# Minibinder substitutions against a YcnI-like domain-containing protein

The target was a YcnI-like domain-containing protein from Pseudomonadota.

Target sequence: MKFTLAAGLMALLGLATAAQAHVTLETTQAAAGSYYKAVLRVGHGCDGADTTRLRVRIPDGVLAAKPQPKAGWTLDLTQGKYEQPQTLHGAPVESGVREISWSGGLPDAYYDEFVFRAYLSDALKPGQTVYFPVVQECGQSVSRWIDTSGDPDAKGPAPGVKIVAPAHEGEGGGHGHHH

Starting binder sequence: QPIDIDDLSFADQDELFNWLFANAERGGAKSPAAYRRAIVRKMLKSPAARKLKRKLKLTIEELRSLAKQALRQ

All structures, gains, losses and neutral effects described here are computational estimates, not measurements.

## Helix 1 and the helix 2 lysine

Round 1 made the substitution L20M in binder helix 1, where the leucine only grazed target I146. Predicted affinity went sharply down from the starting design, which remained the baseline, the best design so far. The variant could not be placed on the target with confidence. So slight a contact does not explain so large a loss.

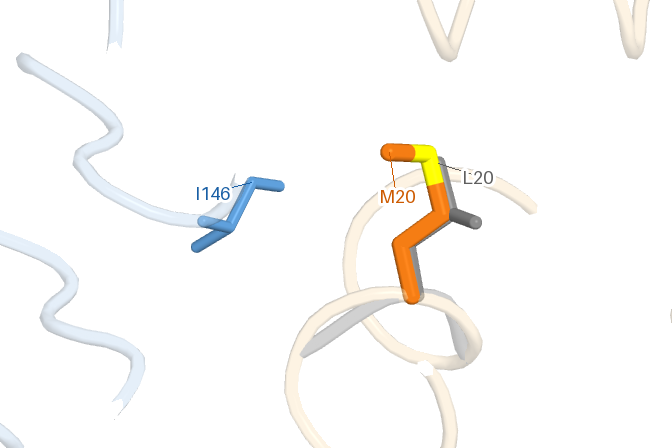
L20M beside target I146, with the old side chain in gray, the new one in orange and the target in blue. These views use one predicted model apiece and draw its polar contacts as dashes; some don't hold up in repeat predictions, and the text doesn't count them.

Round 2 tried K42Q in helix 2, where the lysine formed a salt bridge with target E83. Predicted affinity diminished relative to the baseline. Q42 had no stable partner, and elsewhere binder R26 lost its contacts with target Y131 and S149, while binder L20 settled against target I146. Removing the charge pair probably contributed to the decline, and K42 was kept.

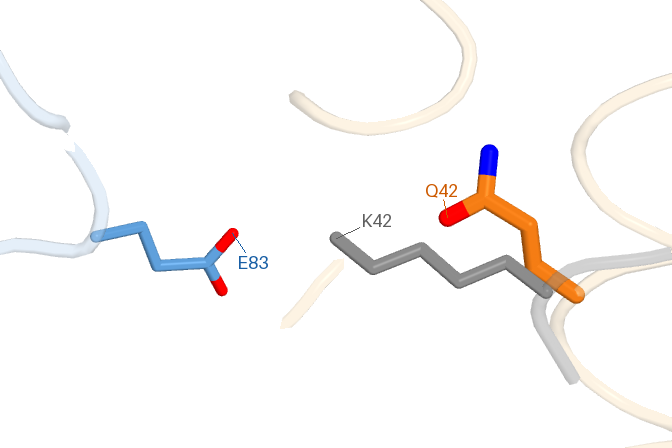
K42Q beside target E83.

Round 3 tested F21Q in helix 1. The phenylalanine lay against target R55, V56, R57, E99, P133, V134, V135 and I146, a patch made mostly of strand residues. As a variant of the baseline, F21Q was predicted to be a far weaker binder. No reliable complex emerged, and F21 stayed. A polar, flexible glutamine probably could not replace the broad nonpolar surface of the ring.

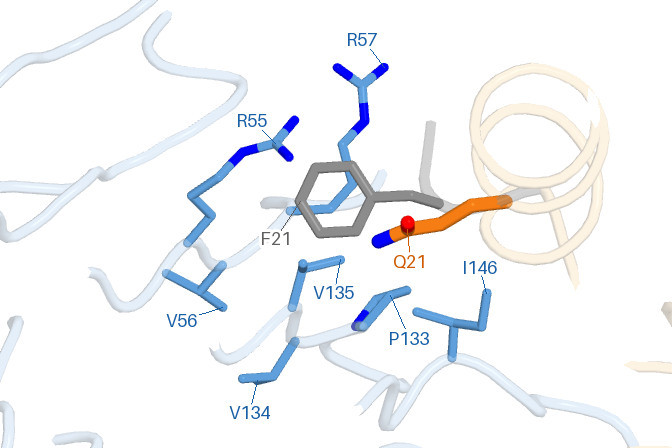
F21Q laid onto the earlier design's pose, among target R55, V56, R57, P133, V134, V135 and I146.

Round 4 introduced N18E in helix 1, where the asparagine made only marginal contact with target R55. The variant outperformed the baseline in predicted binding. E18 formed a salt bridge with that arginine, although binder R26 no longer rested on target S149. Added reach and a negative charge likely turned a near miss into a useful pairing. N18E became part of the baseline.

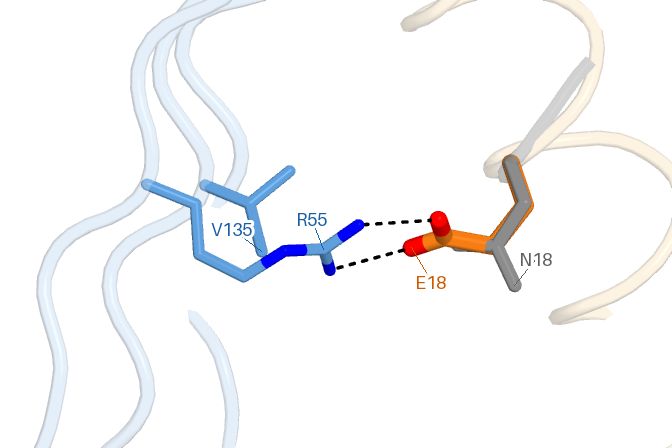
N18E with target R55 and V135.

Round 5 made F17Y, at a helix 1 ring that sat against target R144 and I146. Applied to this binder, it yielded predicted binding about equal to the baseline's. Y17 still leaned on target R144, though no longer on I146. The site seemed to accept either ring, with no evident benefit from the hydroxyl, and the baseline was unchanged.

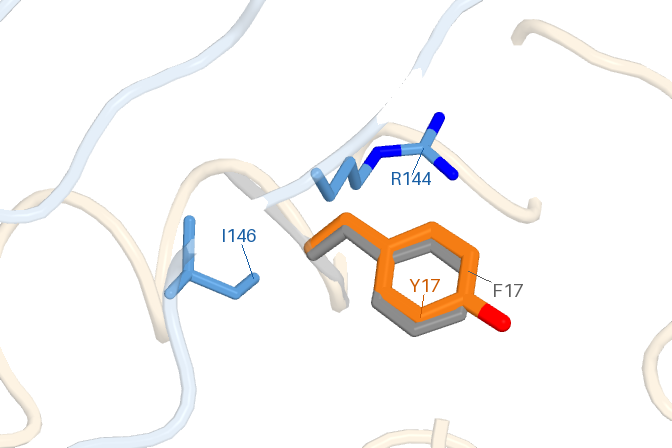
F17Y with target R144 and I146.

Round 6 tried E18D, shortening the side chain that formed the salt bridge to target R55. Computed affinity dropped steeply. D18 hardly reached the arginine, which suggests that the charge was useful only with glutamate's extra methylene to deliver it. E18 was retained.

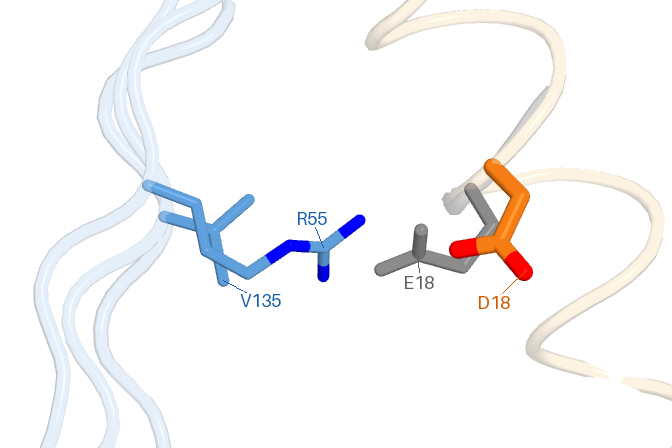
E18D with target R55 and V135.

## The binder loop and its flanking helices

Round 7 placed A24L in the binder loop, where the alanine made a backbone hydrogen bond to target T148. Predicted affinity was greatly diminished versus the baseline. The variant had no dependable bound arrangement and was set aside. Leucine offers the same backbone groups as alanine, so its bulk was the likelier problem, perhaps crowding the loop's approach to the target.

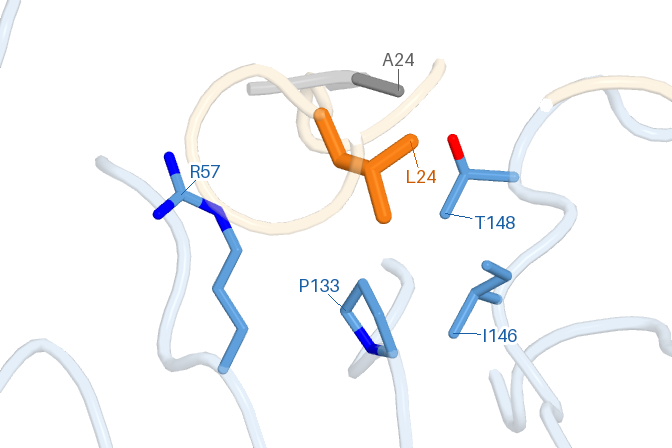
A24L with target R57, P133, I146 and T148.

Round 8 combined E18G and R26E. Binder E18 had paired with target R55, and R26 in the binder loop had rested on target Y131. This variant was predicted to be a much weaker binder than the baseline. G18 held no lasting contact, and E26 only brushed target T148. The bridge from binder K42 to target E83 also disappeared, while binder L20 and R36 gained packing against target I146 and S149, respectively. Losing the glutamate at position 18 plausibly hurt, as in round 6, but neither substitution was tested alone, so their shares are unknown. Both were dropped.

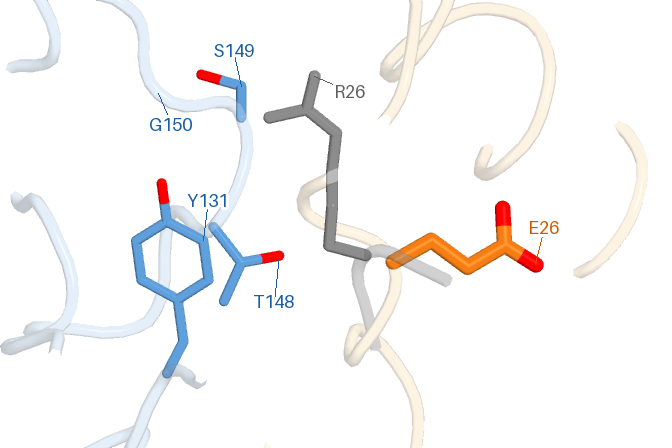
R26E with target Y131, T148, S149 and G150.

Round 9 tested P32Y in helix 2, where the proline sat against target D151. The variant underperformed the baseline by a wide margin in the predictions. Its position on the target was uncertain, leaving no new contacts to interpret. A large ring may not have fitted so near the target loop, or the helix may have relied on proline's rigidity. P32 stayed.

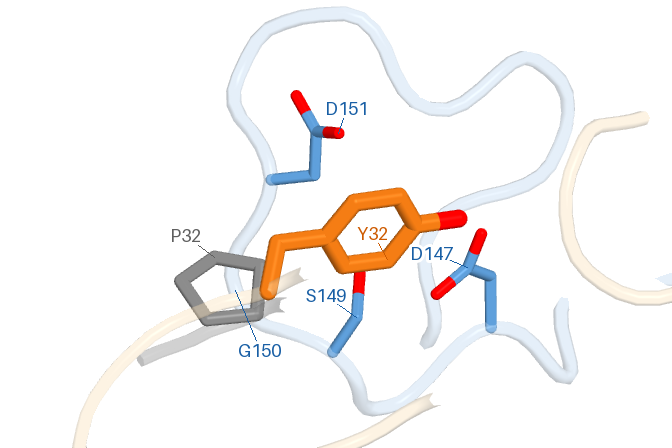
P32Y laid onto the earlier design's pose, with target D147, S149, G150 and D151.

Round 10 made R36W in helix 2. The arginine had hydrogen-bonded to target S149 and lain against target D151, forming a salt bridge with it. The substitution yielded a far looser predicted binder than the baseline and was discarded. W36 merely skimmed target S149. Tryptophan's size apparently did not make up for the missing positive charge opposite the aspartate.

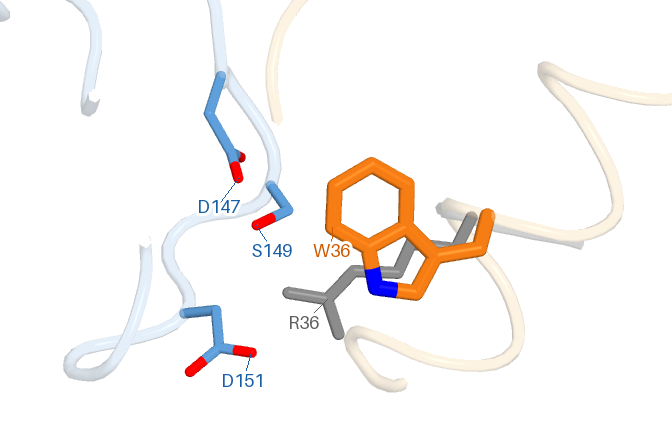
R36W with target D147, S149 and D151.

Round 11 paired F17Y with E25Q. Binder F17 had touched target R144 and I146. E25, in the binder loop, had rested on target P59 and formed a salt bridge with target R98, but also sat near the like charge of target D60. Predicted affinity went up, and both substitutions entered the baseline. Y17 kept both ring contacts, while Q25 kept only the contact with target P59. Since F17Y alone had been neutral on the same baseline, the gain probably came from E25Q, alone or in concert with the tyrosine. Relief from repulsion may have been worth more than the lost salt bridge.

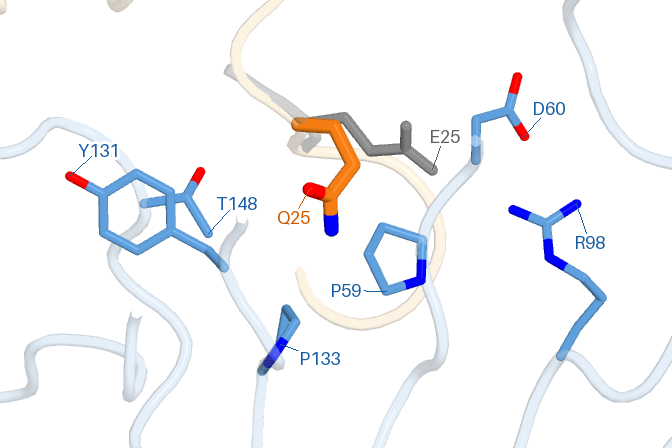
E25Q with target P59, D60, R98, Y131, P133 and T148.

Round 12 tried A22H in helix 1, where the alanine made a backbone hydrogen bond to target R57. Predicted affinity stayed at about the baseline level. H22 preserved that bond and added side-chain packing against the same arginine. The shared backbone interaction seemed to matter more than the extra surface, and A22 remained.

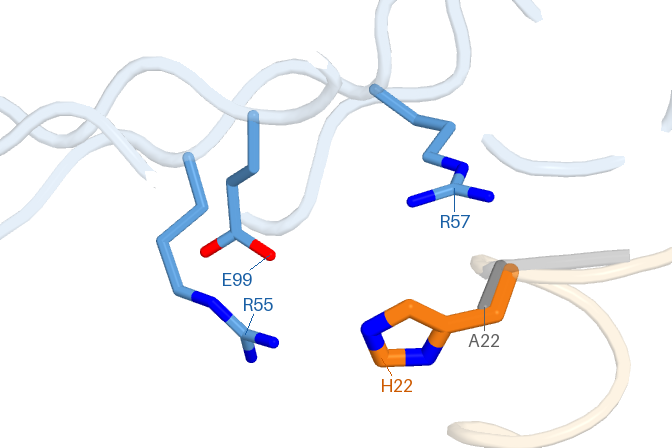
A22H with target R55, R57 and E99.

## Helix 2 opposite target S149 and D151

Round 13 tested R36T, replacing the arginine that engaged target S149 and D151 with a small polar residue. As a variant of the baseline, it was expected to bind far more weakly. No trustworthy placement was found, and it was not adopted. Threonine can form hydrogen bonds, but it is uncharged and was probably too short to reach these partners.

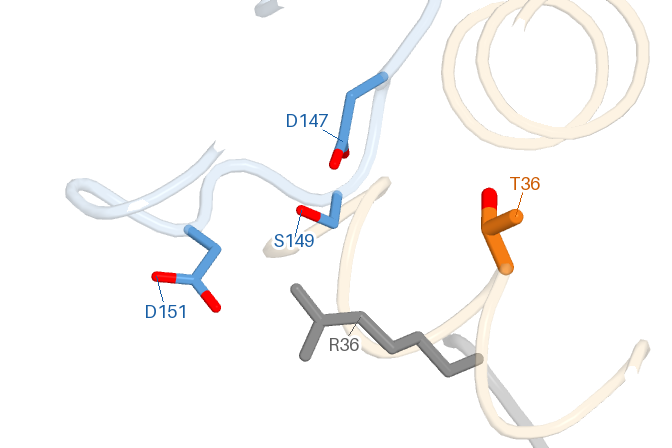
R36T laid onto the earlier design's pose, with target D147, S149 and D151.

Round 14 made R36F at the same contact with target S149 and D151. In predicted binding, the variant fell far behind the baseline. It could not be confidently positioned either, and was dropped. A phenyl ring supplies neither a charge nor a hydrogen-bond donor, which likely made it a poor partner for this polar loop.

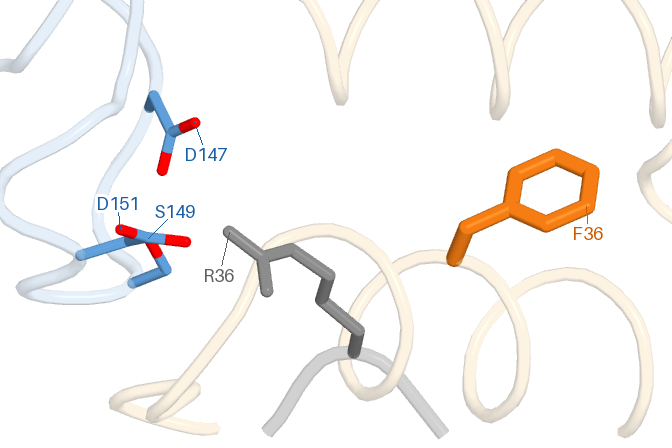
R36F laid onto the earlier design's pose, with target D147, S149 and D151.

Round 15 tried R36Y, again exchanging the arginine that held target S149 and D151. It yielded a much looser modelled binder than the baseline. Y36 found no consistent partner, the binder shifted on the target, and binder Y17 came away from target I146. Together, the replacements at position 36 suggested a need for arginine's combination of reach and positive charge, and R36 was kept.

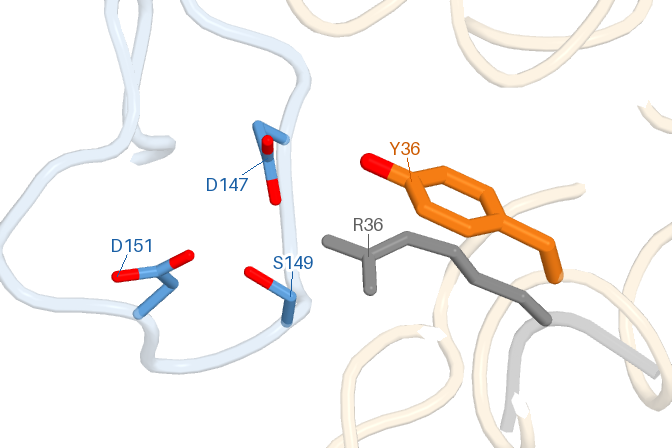
R36Y with target D147, S149 and D151.

## The binder surface facing target I146 and T148

Round 16 introduced A24G at the binder loop position with the backbone hydrogen bond to target T148. Computed affinity rose, and the variant became the baseline. G24 made the same bond, so the contacts alone do not explain the gain. Glycine may have eased crowding or allowed a more comfortable backbone turn, and either would fit the loss seen with leucine.

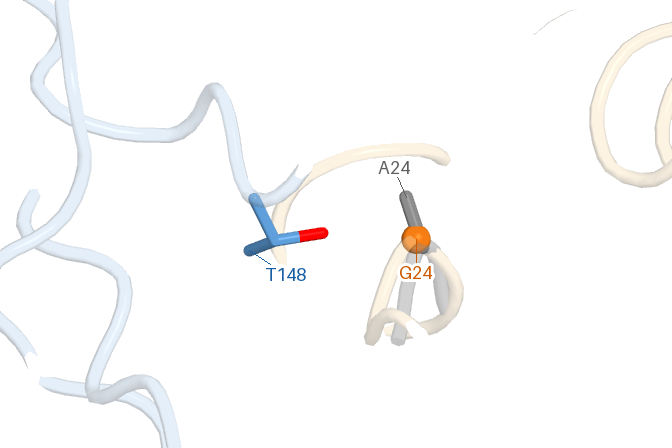
A24G beside target T148.

Round 17 tested L20Y in helix 1, where the leucine lightly touched target I146. The variant underperformed the baseline in predicted binding, and L20 stayed. Y20 made similarly faint contact, so the interface offered no clear explanation. Since methionine also lost ground here, leucine may have helped support the binder's own fold.

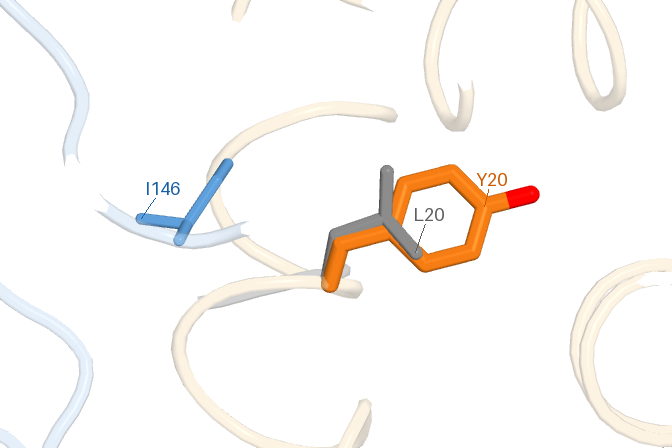
L20Y beside target I146.

## The whole interface

The best design overall came from round 16 and carried F17Y, N18E, A24G and E25Q. It was predicted to bind far better than the starting design, and its interface was modelled with confidence.

Final binder sequence: QPIDIDDLSFADQDELYEWLFANGQRGGAKSPAAYRRAIVRKMLKSPAARKLKRKLKLTIEELRSLAKQALRQ

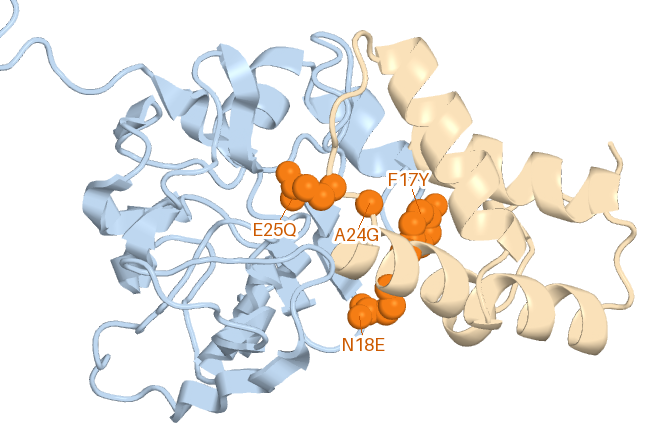
The final complex, with the target in pale blue, the binder in pale orange and the side chains that differ from the start as orange spheres.

On binder helix 1, the predictions favored phenylalanine at position 21, covering the target patch around V56, P133, V135 and I146. Beside it they favored glutamate at 18, long enough to pair with target R55, and accepted either phenylalanine or tyrosine at 17. Position 22 tolerated alanine or histidine, while leucine was the best residue tried at 20. Binder D14 formed a salt bridge with target R144 but was never varied.

In the binder loop, the predictions favored glycine at 24, next to target T148, and apparently a neutral glutamine at 25, which in the final model lay against target Y131 and hydrogen-bonded to its backbone. Binder R26 and, on helix 2, Y35 both engaged target T148 and S149, though neither was tested alone. Helix 2 fared best with a compact proline at 32 and with long, positive side chains at 36 and 42, opposite target D151 and E83, respectively.

The predictions argued against a polar replacement for the binder's ring at 21, a shorter side chain at 18, bulk at 24 or 32, and loss of the positive charge at 36 or 42.